Recognition of MraZ by a helical minibinder

The target was MraZ, a transcriptional regulator from Alphaproteobacteria. Its site comprised a helix near the C-terminus and a neighbouring strand, where hydrophobic side chains lay among charged ones.

Target sequence: MAIVTPGQYAGTNFAAIDGKGRIAVPSQFRNNVPLTADGQRVLWVGFHEKLPCLVAYGQDQYDRLNGEIERDRETARLRNLDFDEDSEFKKRFSYTEPYTLDDSGRFLPSFIHRDRVGDAGATAFVGSGRRLEIWWLPTLAECAEADPVLQRLAASWEQAKGKGRK

Starting binder, 75 residues: MTSEELFEEILEEQIRLFGEYGPEHQEEYRDLREEVFQEALKHASPTQKAKLQLFRNFADGVHEDMEENPDEYLN

A model of the two together, with the target as the first chain:
Amino acid sequence: MAIVTPGQYAGTNFAAIDGKGRIAVPSQFRNNVPLTADGQRVLWVGFHEKLPCLVAYGQDQYDRLNGEIERDRETARLRNLDFDEDSEFKKRFSYTEPYTLDDSGRFLPSFIHRDRVGDAGATAFVGSGRRLEIWWLPTLAECAEADPVLQRLAASWEQAKGKGRK
Amino acid sequence: MTSEELFEEILEEQIRLFGEYGPEHQEEYRDLREEVFQEALKHASPTQKAKLQLFRNFADGVHEDMEENPDEYLN
């Protein structure tokens, strides 16, 4: 029985992209994505601010971040200050989309998210506390800012599949 | 050489062998790798445990993909 810690993600795991281009959230993280009231696991996915990967989190974290914008608006109102709510929302969410995970923890990334994760190969999921990073392995293998062991593993997987195509 | 340095060299060698021998050798080493990992975990520091688990997760991911898509890994 796996330990479930909703909304928290630690460690690193891997999953191949399937023949339909779907990405599977590894079982290590899948049950930590909270259920919505409808009994679905909803993964909100956007672009990482600095790294060439996607970031993802559950509905709980989305609601928390949105609530922060609402609190900032009220604080500005009480101080008689201008608050550009549209700008703050776009800064946090303009490329963020929700996906409902299927029973195997899979989702099909939209066109915009394919900018960072291709439709073949494999992915790495890196837990960073309240968020998951989702890396396409070819990108991870070339990322100088990434952990060197992780880079080497990513390159090794890519090379192993490349041998099959030669 | 400290015991931690020796452990890291063993782990790095396993990563290197995985990368150099390709997928056809992964199955034959799977059970041996798990035995080595279980013994290593008994004495591993928290950092060493994380690296061993990272490699285990990697090897399991490759193995599962090879079973589902063997044509992509043929010599």

All structures and binding outcomes described here were predicted by computation, and none was measured.

At the outset, the binder's third helix laid Leu54 and Phe58 against target Phe14 and Leu153, while its Asn57 hydrogen-bonded to the backbone of target Thr12. Each mutant was compared with its parent, the best design up to that point.

With F58I, predicted affinity fell sharply. Binder Phe58 had rested against target Phe14, Leu153 and Trp157, and the mutant could not be placed reliably on the target. The smaller, branched isoleucine probably could not replace a flat ring in this largely aromatic patch.

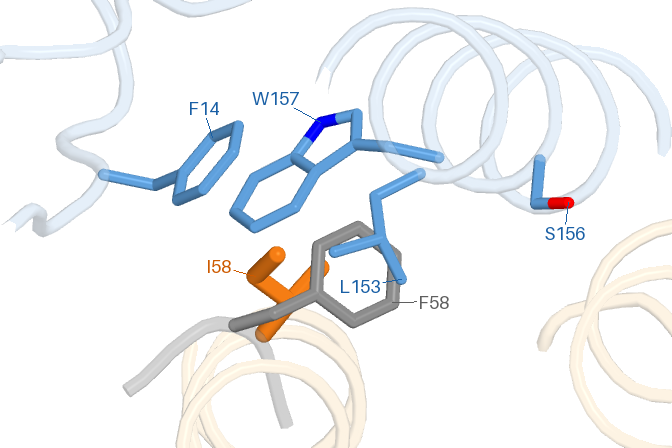
F58I, with the old side chain in gray, the new one in orange, and target Phe14, Leu153, Ser156 and Trp157 in blue. Here and below, any dashes link polar atoms that lie close in one sampled model; the description keeps to bonds found in a majority of the models.

E28F greatly improved the modelled interface, and this mutant became the parent. Neither side chain at this second-helix position touched the target consistently, so direct contact did not explain the gain. The binder shifted, its Ile15 moving from target Arg152 and Leu153 to Ala160, and its Glu8 forming a salt bridge with target Arg152.

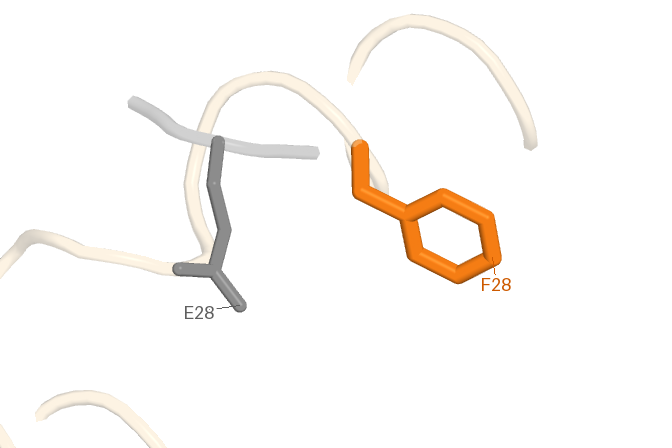
E28F, with the old binder overlaid on the new pose and no target residue near enough to draw.

The mutant combining I15T, F55Y, N57S and L74F was predicted to bind far more weakly. In an altered pose, binder Thr15 hydrogen-bonded to target Ser156, but position 55 left target Leu153 and the shorter Ser57 lacked the bond to target Thr12. Binder position 74 remained uninvolved. Either loss may have mattered, though neither was tested alone.

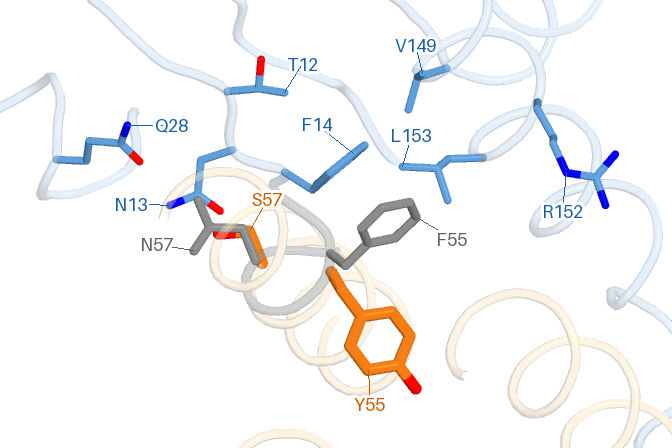
N57S and F55Y, shown with target residues including Thr12, Asn13, Phe14 and Leu153.

Predicted affinity rose with H25L, A44N, K51Y and F55Y, and all four were carried forward. Binder Leu25 reached target Ala160 and Lys163, while Tyr51 hydrogen-bonded to target Asp147 and leaned on Val149, a role suited to a ring bearing a hydroxyl. Neither position had engaged before. Binder Asn44 made no lasting contact, and Tyr55 only grazed target Leu153. As the pose moved, the binder's Glu8 and Ile15 contacts were lost and its Phe28 met target Ser156 and Gln159. No single substitution could be credited.

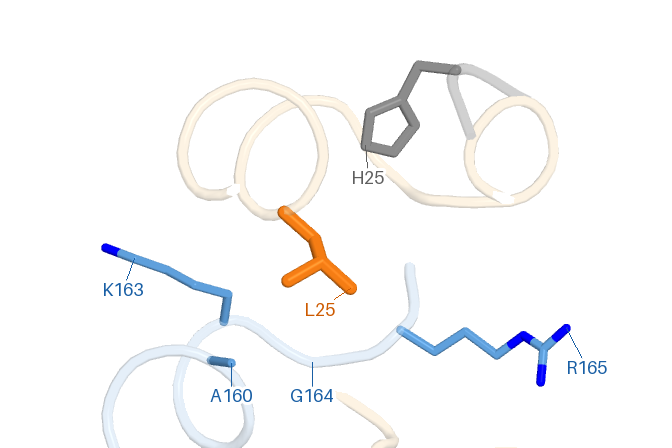
H25L near target Ala160, Lys163, Gly164 and Arg165, with the old binder overlaid on the new pose.

Y73R left predicted affinity about the same and was not retained. In the binder's tail, Tyr73 had lain against target Lys161 and made a backbone hydrogen bond with Arg165, which the new arginine merely brushed. New packing by binder Phe58 and Val62 on target Ala160 may have offset the losses.

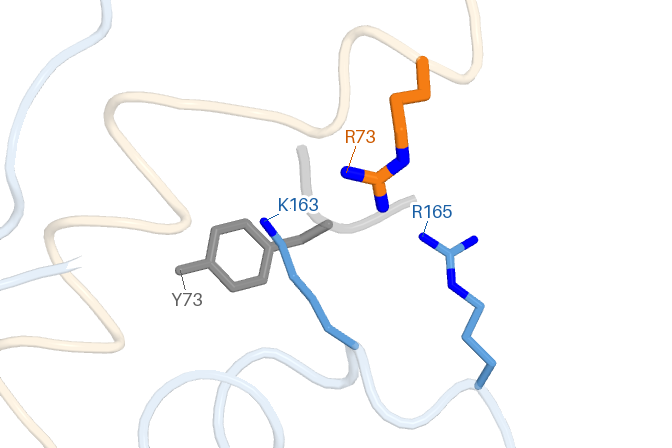
Y73R near target Lys163 and Arg165, with the old binder overlaid on the new pose.

The modelled interface deteriorated severely with L32G, L54F, F58N and D65N, leaving no dependable pose. Binder Leu32, Leu54 and Phe58 had converged on target Leu153, and Asp65 had touched target Ala16 and Trp157. Removing one hydrophobic side chain, enlarging another and making a third polar probably disrupted this core, although the effects could not be separated.

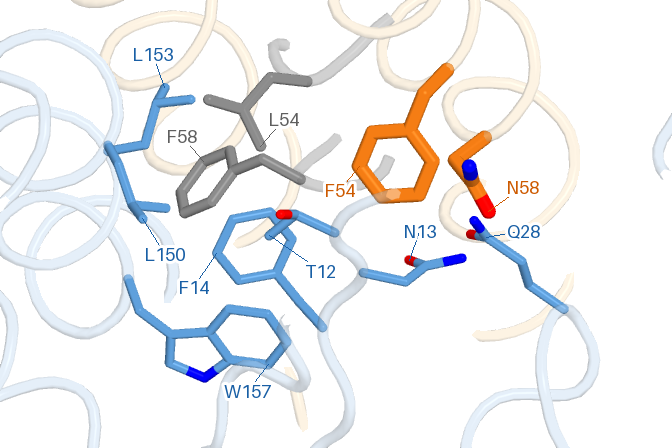
L54F and F58N overlaid on the earlier pose, with target residues including Phe14, Leu150, Leu153 and Trp157.

G61A was predicted to bind about as tightly as the parent, which was kept. The added methyl group turned a glancing approach to target Phe14 and Trp157 into packing, while other contacts came and went. There appeared to be room for alanine but no net reward.

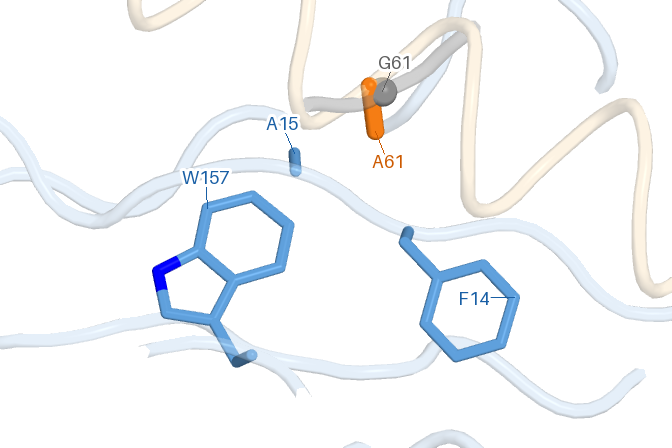
G61A beside target Phe14, Ala15 and Trp157.

When N57K, A59M, G61A and D65Y were made together, predicted affinity fell steeply, and no convincing complex emerged. Since G61A alone had been neutral, suspicion fell on the others. Lysine may have forfeited the bond from binder Asn57 to target Thr12, or the added bulk at binder positions 59 and 65 may have unseated the third helix.

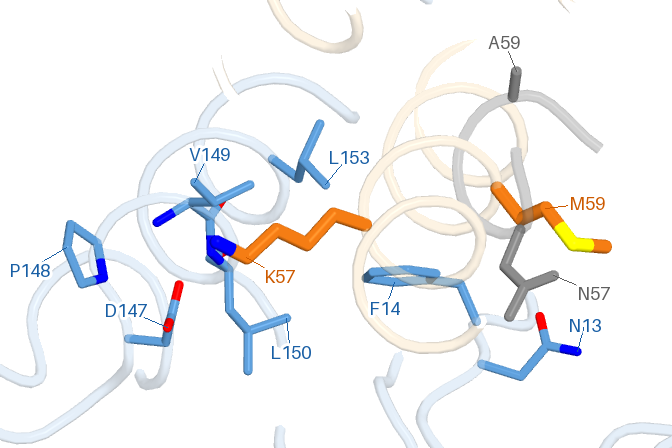
N57K and A59M overlaid on the earlier pose, with target residues including Asn13, Phe14, Leu150 and Leu153.

L32H made the modelled interface deteriorate markedly. From the second helix, binder Leu32 had pressed against target Arg152 and Leu153, whereas histidine found no regular partner. The binder moved, and its Leu25 lost target Ala160 and Lys163. A polar ring was presumably a poor match for leucine and the aliphatic stem of arginine.

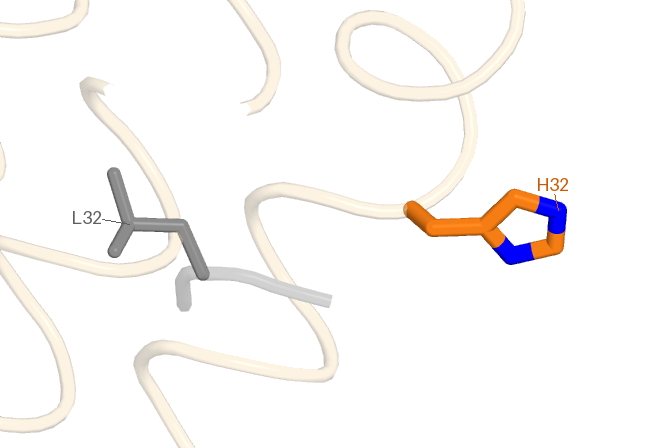
L32H, with the old binder overlaid on the new pose and no target residue within drawing range.

The E35R mutant was predicted to bind much more weakly. Binder Glu35 had formed a salt bridge with target Arg152, and reversing its charge probably turned attraction into repulsion. In the displaced pose, the arginine hydrogen-bonded to target Gln159, but binder Leu32 lost target Arg152 and binder Leu25 lost target Ala160.

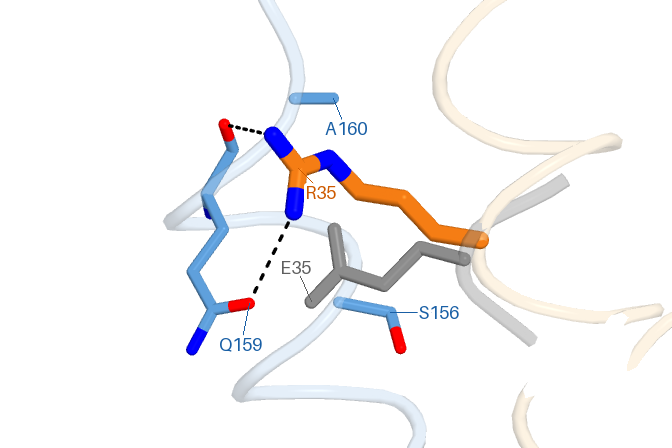
E35R near target Ser156, Gln159 and Ala160, with the old binder overlaid on the new pose.

Y29M was predicted to bind more tightly and became the parent. Both side chains only skimmed target Ala160, so any benefit was probably indirect. Binder Glu24, Leu25 and Met66 gained contact with target Lys163, Gly164 and Lys161, respectively, although backbone bonds to target Arg165 and a salt bridge from binder Glu72 to target Lys161 disappeared.

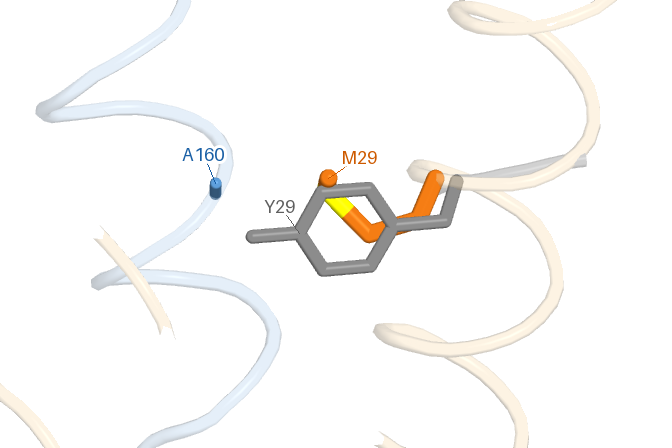
Y29M beside target Ala160.

After D71E, the modelled interface was essentially unchanged, and the parent stood. Both residues hydrogen-bonded to target Lys166 through their backbone, an interaction unlikely to depend on side-chain length.

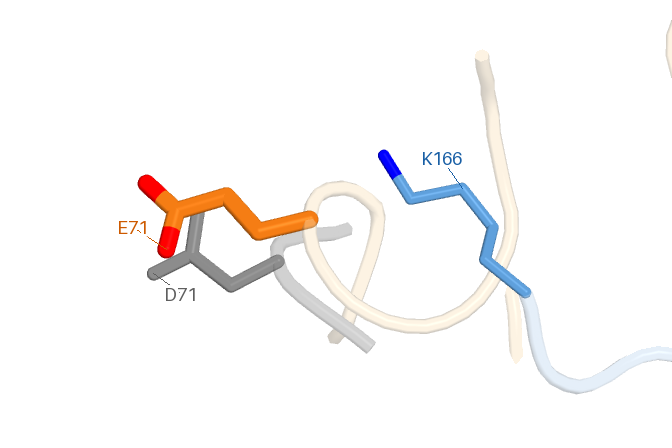
D71E beside target Lys166.

P23E, L25H, F28E and Y51K together brought a large fall in predicted affinity. Binder position 23 stayed out of contact, while positions 25, 28 and 51, restored to their starting residues, all let go of the target as the pose changed. Polar and charged side chains apparently could not replace their packing along the target helix, though individual contributions were unresolved.

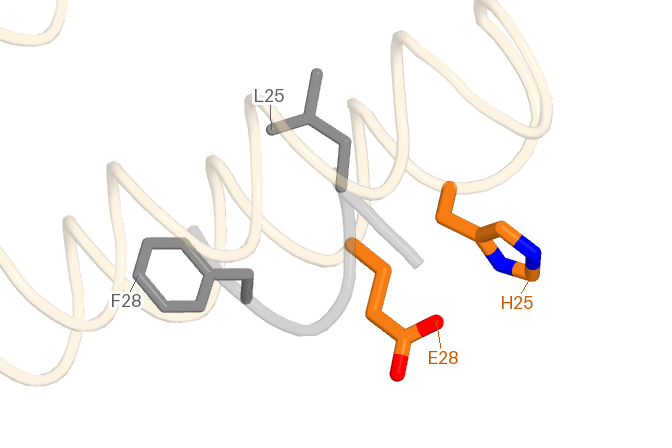
F28E and L25H, with the old binder overlaid on the new pose and no target residue close enough to show.

With L25Q, L54K, N57F and P70W, the modelled interface deteriorated drastically, and the binder's placement became uncertain. Its Leu54 had nestled among target Thr12, Phe14, Val149, Leu150 and Leu153, where burying a charge would probably be costly. Phenylalanine also lacked the amide of binder Asn57, and glutamine was more polar than Leu25. Binder Pro70 had been peripheral. Several of these changes could have contributed.

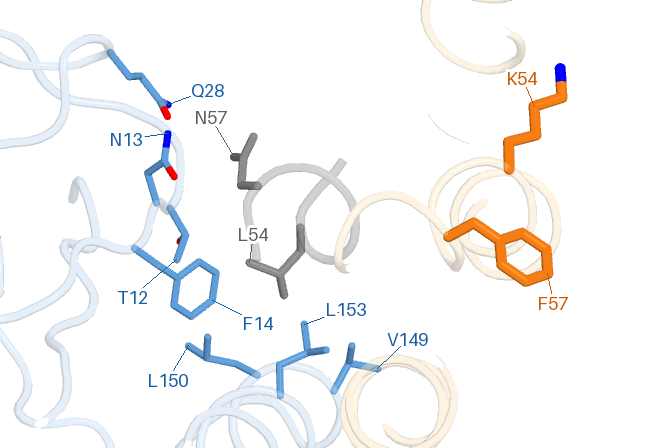
L54K and N57F overlaid on the earlier pose, with target residues including Thr12, Phe14, Leu150 and Leu153.

Predicted affinity held roughly level with L25F, D65I, E68D and P70K, which were not adopted. Binder Phe25 kept the leucine's contacts with target Ala160, Lys163 and Gly164. Binder Ile65 packed against target Lys161 in place of a salt bridge, Asp68 lacked the bridge to target Arg106, and Lys70 stayed clear. These bridges seemed dispensable, unless other changes compensated.

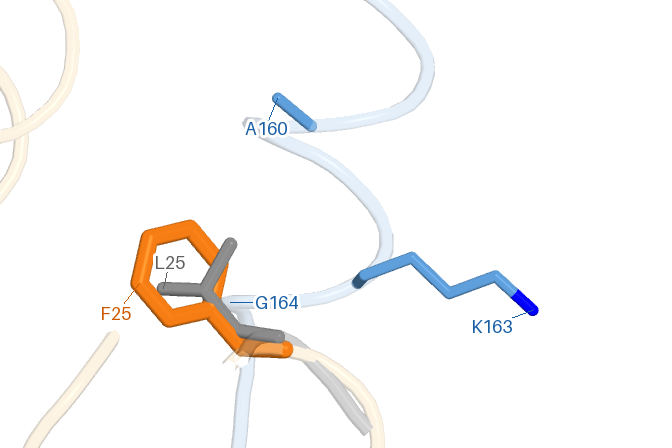
L25F beside target Ala160, Lys163 and Gly164.

The best design was thus the Y29M mutant, which also carried H25L, E28F, A44N, K51Y and F55Y. Its interface was modelled with confidence, and it was predicted to bind far more tightly than the starting binder.

Final sequence: MTSEELFEEILEEQIRLFGEYGPELQEFMRDLREEVFQEALKHNSPTQKAYLQLYRNFADGVHEDMEENPDEYLN

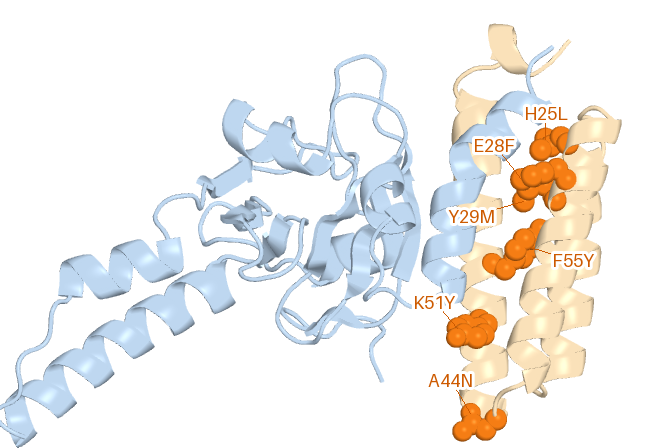
The final complex, with the target in pale blue, the binder in pale orange and side chains that differ from the start as orange spheres.

The predictions favored a binder that engaged MraZ with two helices. On the third helix, they favored an aromatic ring at position 58 against target Phe14, Leu153 and Trp157. Combined substitutions also pointed to leucine at binder position 54, asparagine at 57 for the target's Thr12 backbone, and tyrosine at 51 for target Asp147. On the second helix, they favored leucine at 32 against target Leu153, an acidic residue at 35 opposite target Arg152, phenylalanine at 28, methionine at 29 and, less certainly, a large hydrophobic residue at 25. The binder's tail was more tolerant. The changes to avoid were removing the ring at 58, reversing the charge at 35, and putting polar or charged side chains into the hydrophobic centre of the interface.